The target is the small subunit of assimilatory nitrite reductase [NAD(P)H] from Planctomycetia.

Target sequence: MTATVTRVQLCTLDDLPTGLGRAFEVGGRPIAVFLGREGQVFAVDGKCPHKSGPLADGMLIGEQVVCPLHAFRFDGTSGACDQESVCGIQAYATEVRDGTVFVTVPLS

Starting binder sequence: NRELEEARRKFWELSKEIYVRFGLKNERAYEIIHDFLRELSEADGDGEVSDEEKIRNYKNKIEQLEELMKELEQ

Backbone model:
């Protein structure tokens, strides 16, 4: 048991354009963060498993992150892909406190 | 296929522009973008669909999005 997790402050809600993503790097890990129309924040791997598409350049539609290369959809909470032939991605726990966005990530 | 990739890129950029400018407050625009993305994702995942057909699908959707944008800008 060697994994270390940490809660990392990323940005404010005002830094996240609604329906779109922003790219972050946390401990060398690319992370894409999205803000939904209803105020939900989702954090996922920054790279799509299909040809490493940059997920932060995608769109959040409903609760699904849509990859800009071939429009594969990943659930923003579970990371599951809508197509069984495509691997899911890691989703990370988020918290918003007083308008500030935090993410919990492994940093080992 | 370069023509297919160009059509995909144009479709994506136009969809994203409409989504950002209108789709967050205009439910019709939101639903159109949602449906088009879903339809094209399903077609791209179907190995029976030829590149020529994919290109036609993208170009058809691009044309519809251009008309939608024009309508929304009025």

All structures and binding effects described here are predicted by computation, and none has been measured in a laboratory.

## Round 1: Asp44

Q: Binder Asp44 only grazes target His70. What does glutamate in place of Asp44 do?

A: The predicted effect is positive, and this becomes the working design. Glu44 rests against target His70 and Phe72, probably because its extra methylene group gives it the reach that aspartate lacks.

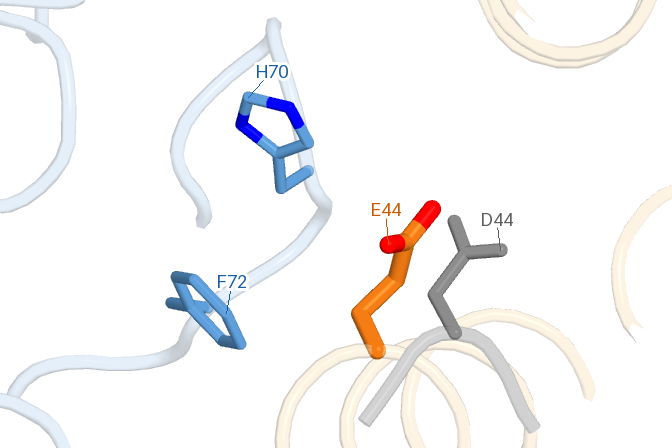
Glutamate (orange) in place of binder Asp44 (gray), with target His70 and Phe72 (blue). Dashes in these pictures mark polar contacts in a single prediction; the text goes by what most predictions agree on, which may be fewer bonds.

## Round 2: Leu24, Leu37, Glu42

Q: Binder Leu24 contacts target Thr18 and Arg37, binder Leu37 contacts target Ile61 and Val66, and binder Glu42 brushes target Gln83. What about lysine in place of Leu24, alanine in place of Leu37 and phenylalanine in place of Glu42?

A: The calculation strongly disfavors this variant and cannot place it reliably on the target. Losing two hydrophobic leucines is a plausible cause, though no single mutation can be blamed.

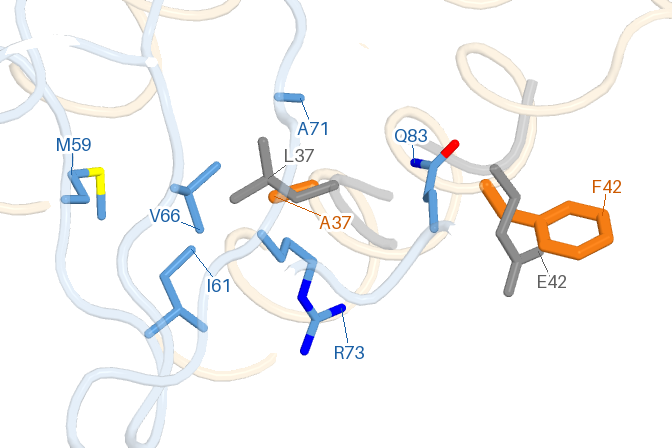
Alanine and phenylalanine in place of binder Leu37 and Glu42, with target Ile61, Val66 and Gln83.

## Round 3: Ser41

Q: Binder Ser41 sits against target Ala71, hydrogen bonding to its backbone and to target Asp82 and Gln83. How does threonine in place of Ser41 fare?

A: It underperforms in silico. Thr41 keeps the Ala71 contacts and presses on target Phe72, Arg73 and Gln83, but the bonds to Asp82 and Gln83 disappear. Its added methyl group may crowd a tight polar site.

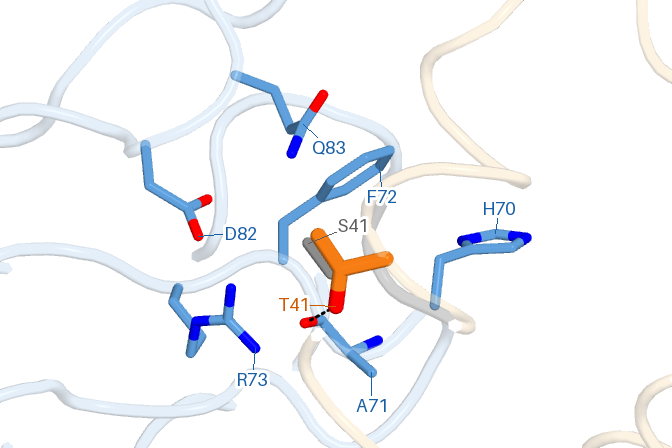
Threonine in place of binder Ser41, with target Ala71, Phe72, Arg73, Asp82 and Gln83.

## Round 4: Lys16

Q: Binder Lys16 lies against target Met59 and hydrogen bonds to the backbone of target Asp57. What follows from asparagine in place of Lys16?

A: The mutation is predicted to weaken binding. Asn16 still meets Met59 but loses the hydrogen bond, presumably because it is too short to span the gap.

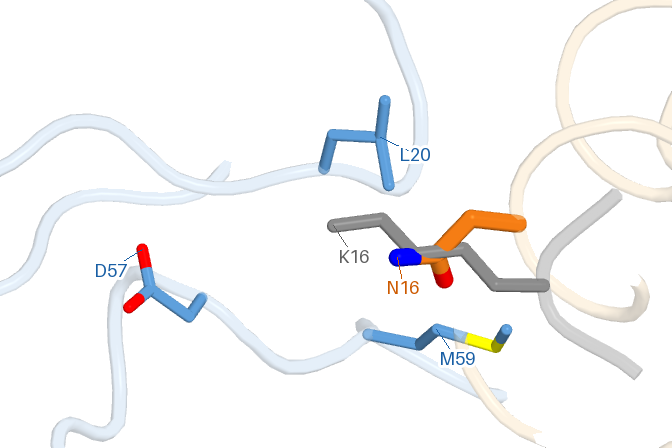
Asparagine in place of binder Lys16, with target Leu20, Asp57 and Met59.

## Round 5: Arg8, Glu27, Glu42

Q: Binder Arg8 leans on target His70, binder Glu27 forms a salt bridge with target Arg37, and binder Glu42 grazes target Gln83. What happens with lysine in place of both Arg8 and Glu27, and arginine in place of Glu42?

A: The predicted effect is negative. Lys8 hydrogen bonds to His70 and Arg42 remains peripheral, while Lys27 has no lasting target contact and binder Ser41 loses its bond to target Asp82. The broken salt bridge may contribute, but its effect is not isolated.

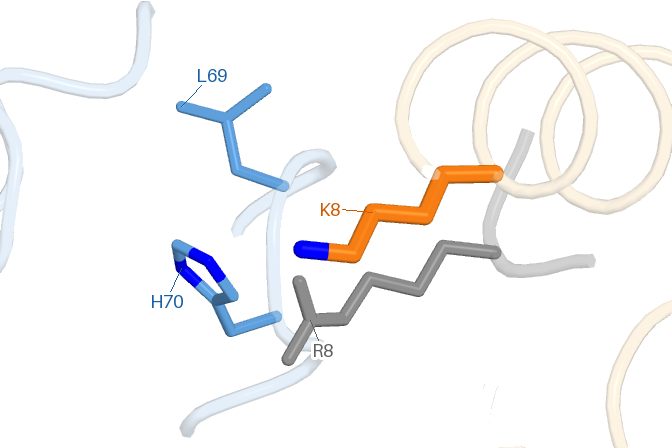
Lysine in place of binder Arg8, with target Leu69 and His70.

## Round 6: Arg8

Q: In the working design, Arg8 rests on target His70. What does lysine in place of Arg8 do alone?

A: By the model, this variant is less likely to bind. Lys8 only skims target Leu69 and His70. Arginine's broad, flat guanidinium group probably covers the histidine ring better than lysine's small amine.

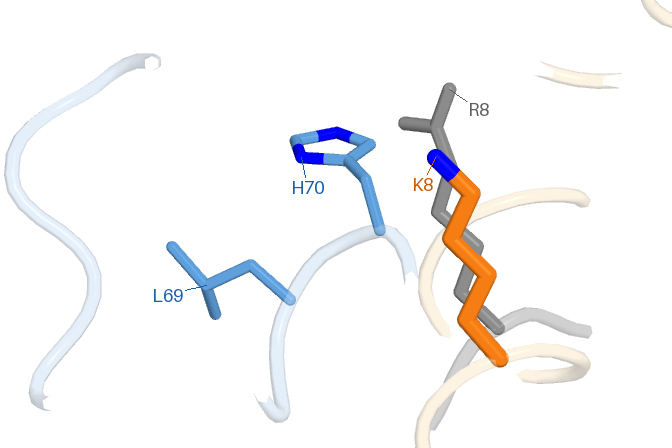
Lysine in place of binder Arg8, beside target Leu69 and His70.

## Round 7: Tyr30

Q: Binder Tyr30 touches target Arg37 and Ile61 and hydrogen bonds to the backbone of target Gly62. How does phenylalanine in place of Tyr30 compare?

A: It is disfavored by the calculation. Phe30 retains only the Arg37 contact, and binder Tyr19 also loses touch with Ile61. The missing hydroxyl likely anchors the tyrosine ring through its bond to Gly62.

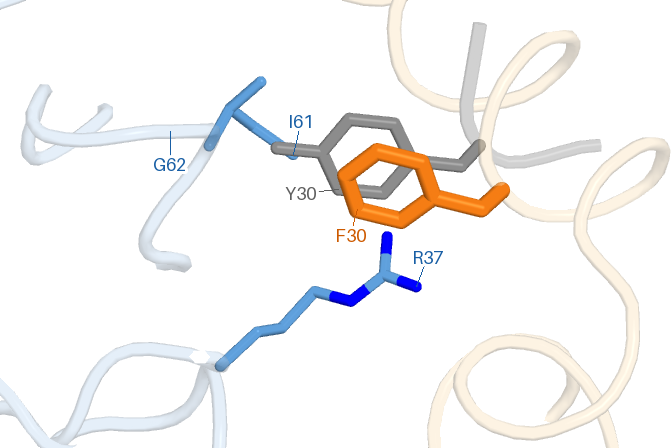
Phenylalanine in place of binder Tyr30, with target Arg37, Ile61 and Gly62.

## Round 8: Glu44

Q: Binder Glu44 lies against target His70 and Phe72. What is the effect of lysine in place of Glu44?

A: Binding is predicted to weaken. Lys44 leaves both rings and merely brushes target Gln83. Binder Ser41 gains a hydrogen bond to target Arg73 but loses the one to target Ala71, and binder Arg8 and Tyr19 also lose contacts. Lysine has ample length, so charge may matter as well as reach.

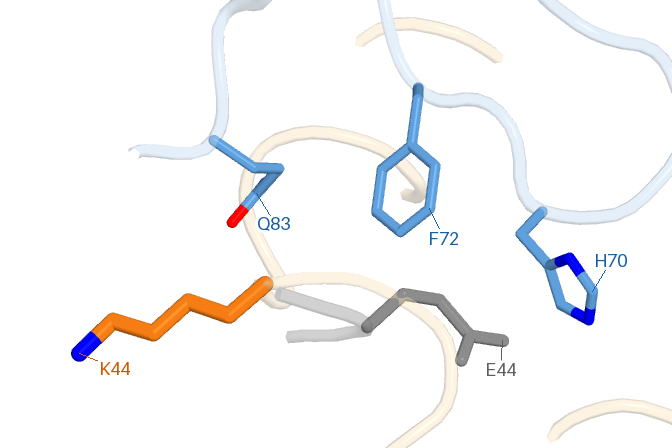
Lysine in place of binder Glu44, with target His70, Phe72 and Gln83.

## Round 9: Leu40

Q: Binder Leu40 makes no consistent contact with the target. What comes of valine in place of Leu40?

A: The variant outperforms the working design in silico and replaces it. Val40 only grazes target Ala71, binder Leu37 shifts from target Val66 to Met59, and binder Ser41 loses its bond to target Asp82. These contacts do not readily explain the gain.

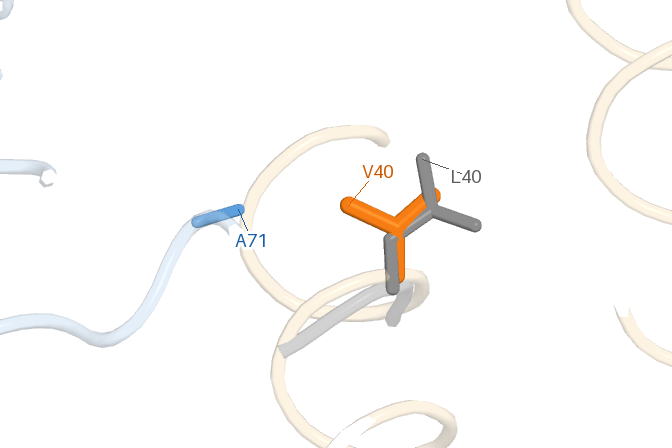
Valine in place of binder Leu40, with target Ala71.

## Round 10: Trp12

Q: Binder Trp12 covers target Gly58, Met59, Val66, Cys67 and Pro68. How does methionine in place of Trp12 fare?

A: Its predicted effect is negative. Met12 no longer reaches Val66 or Cys67, and binder Lys16 and Tyr19 lose some packing, although binder Arg8 gains hydrogen bonds. A thin, flexible chain probably cannot cover this nonpolar patch as the broad indole ring does.

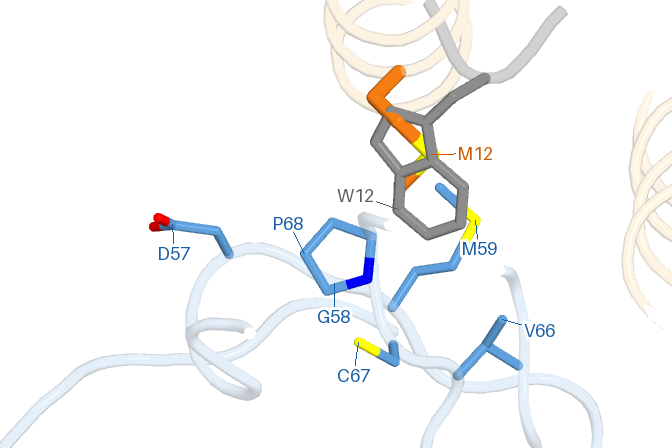
Methionine in place of binder Trp12, with target Gly58, Met59, Val66, Cys67 and Pro68.

## Round 11: Ser15

Q: Binder Ser15 scarcely reaches target Met59. What about valine in place of Ser15?

A: The calculation disfavors it. Val15 settles against Met59 and other contacts appear, while binder Arg38 parts from target Arg73. The contacts offer no clear reason, though valine's modest tendency to form helices could play a part.

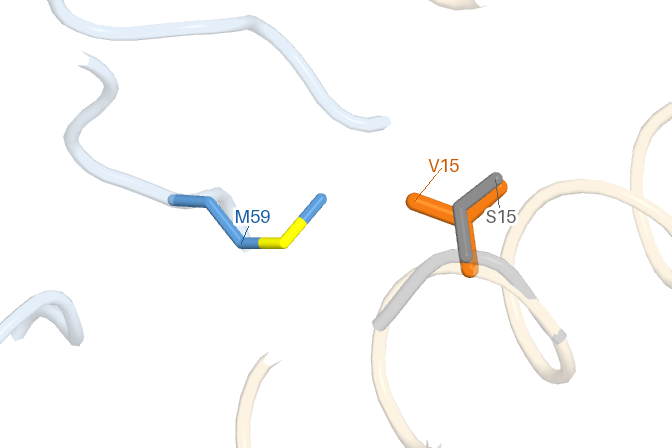
Valine in place of binder Ser15, with target Met59.

## Round 12: Arg8, Glu42, Glu44

Q: Binder Arg8 contacts target His70, binder Glu42 skims target Arg73 and Gln83, and binder Glu44 meets target His70 and Phe72. What follows from lysine in place of Arg8, serine in place of Glu42 and histidine in place of Glu44?

A: Together they underperform in silico. Lys8 hydrogen bonds to His70, Ser42 brushes Gln83, and His44 keeps both ring contacts, so little is visibly lost. Lys8 is a suspect because it is also disfavored alone.

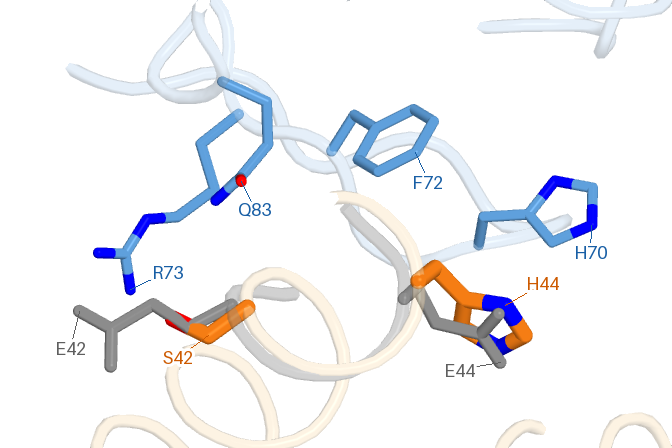
Histidine and serine in place of binder Glu44 and Glu42, with target His70, Phe72, Arg73 and Gln83.

## Round 13: Tyr30, His34, Glu42

Q: Binder Tyr30 engages target Arg37 and the Gly62 backbone, binder His34 rests on target Ile61, and binder Glu42 skims target Arg73 and Gln83. What happens with glutamate in place of Tyr30, lysine in place of His34 and tyrosine in place of Glu42?

A: The combination is predicted to strengthen binding, and all three mutations enter the working design. Glu30 forms a salt bridge with Arg37, Lys34 keeps the Ile61 contact, and Tyr42 lies against Gln83. Binder Lys16 loses its bond to target Asp57. The charge pair or the added packing could help, but this round cannot separate them.

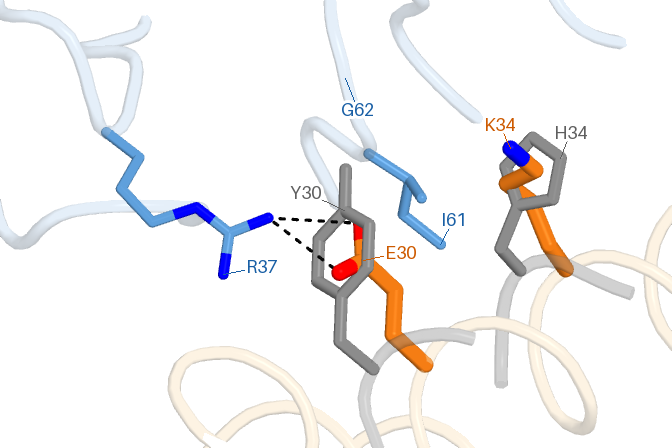
Glutamate and lysine in place of binder Tyr30 and His34, with target Arg37, Ile61 and Gly62.

## Round 14: Glu30

Q: Binder Glu30 pairs with the positive charge of target Arg37. What does tyrosine in place of Glu30 do?

A: The predicted effect is about neutral, so the working design keeps glutamate. Tyr30 again lies along Arg37 and bonds to the backbone of target Gly62, apparently an even trade for the salt bridge. The previous gain therefore probably comes from binder Lys34, Tyr42 or both.

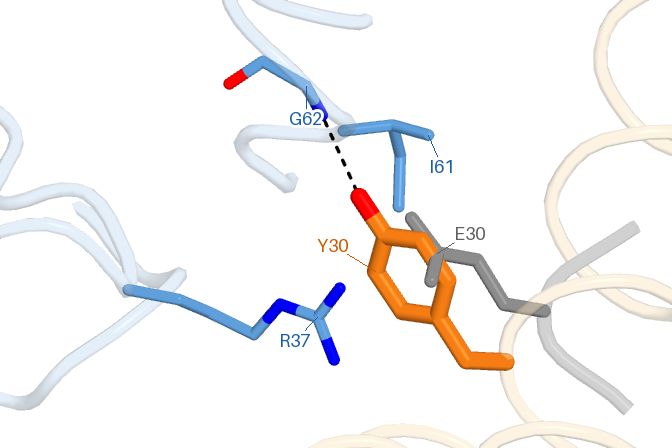
Tyrosine in place of binder Glu30, with target Arg37, Ile61 and Gly62.

## Round 15: Glu30 again

Q: Binder Glu30 still holds its salt bridge to target Arg37. How does glutamine in place of Glu30 compare?

A: This variant is much less likely to bind, by the model. Gln30 hardly meets Arg37, and binder Tyr19 and Leu37 lose packing against target Leu60 and Ala71, respectively. Glutamine has neither glutamate's charge nor tyrosine's ring and reach, which likely leaves this position unanchored.

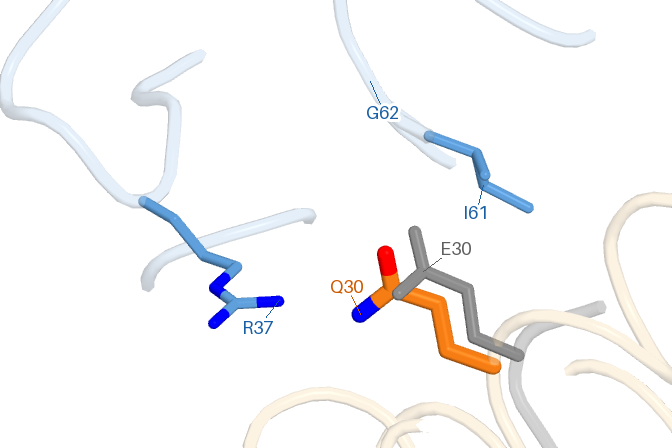
Glutamine in place of binder Glu30, with target Arg37, Ile61 and Gly62.

## Round 16: Ser41, Tyr42, Gly45

Q: Binder Ser41 nestles against target Ala71 and Phe72 and hydrogen bonds to target Arg73 and Gln83. Binder Tyr42 rests on Gln83, and binder Gly45 grazes target Phe72, Gln83 and Ser85. What about lysine in place of Ser41, with glutamate in place of both Tyr42 and Gly45?

A: The predicted effect is strongly negative. Lys41 gains a salt bridge to target Asp82 and Glu45 hydrogen bonds to Gln83, but the bond to Arg73 is gone and Glu42 makes no stable contact. Crowding where two small residues sat, or losing the tyrosine, may outweigh the new interactions.

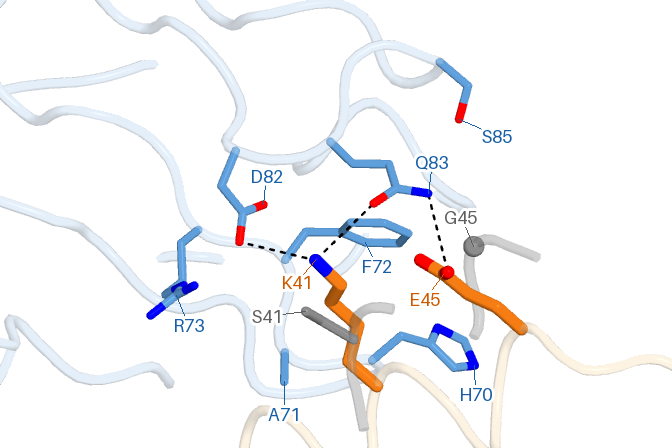
Lysine and glutamate in place of binder Ser41 and Gly45, with target Phe72, Arg73, Asp82 and Gln83.

## What the predictions favor

The best design of the series is that of round 13, which carries Glu30, Lys34, Val40, Tyr42 and Glu44 and far outperforms the starting binder in silico.

Final binder sequence: NRELEEARRKFWELSKEIYVRFGLKNERAEEIIKDFLREVSYAEGDGEVSDEEKIRNYKNKIEQLEELMKELEQ

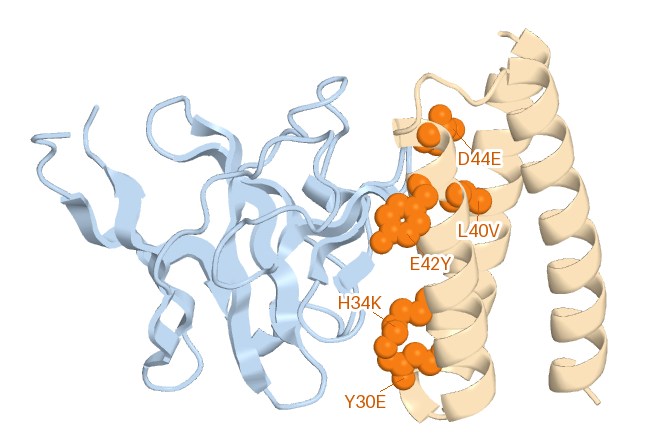
The final complex, with the target in pale blue, the binder in pale orange and side chains that differ from the start as orange spheres.

On the binder's first helix, the predictions favor arginine at 8 against target His70, tryptophan at 12 over the patch around target Met59 and Val66, and lysine's long chain at 16. Binder Tyr19, Val20 and Leu24 extend the nonpolar contact, though none is varied alone.

On the second helix, they favor glutamate or tyrosine at 30 facing target Arg37, valine at 40, a small hydrogen-bonding serine at 41, and glutamate at 44 reaching target His70. Binder Lys34 and Tyr42 are supported only as a pair, and binder Leu37 supplies hydrophobic packing that appears worth keeping.

The calculations argue against shrinking binder residues 8, 12 or 16, enlarging 41, or putting valine at 15, lysine at 44, or phenylalanine or especially glutamine at 30. Extra contacts alone do not ensure better predicted binding.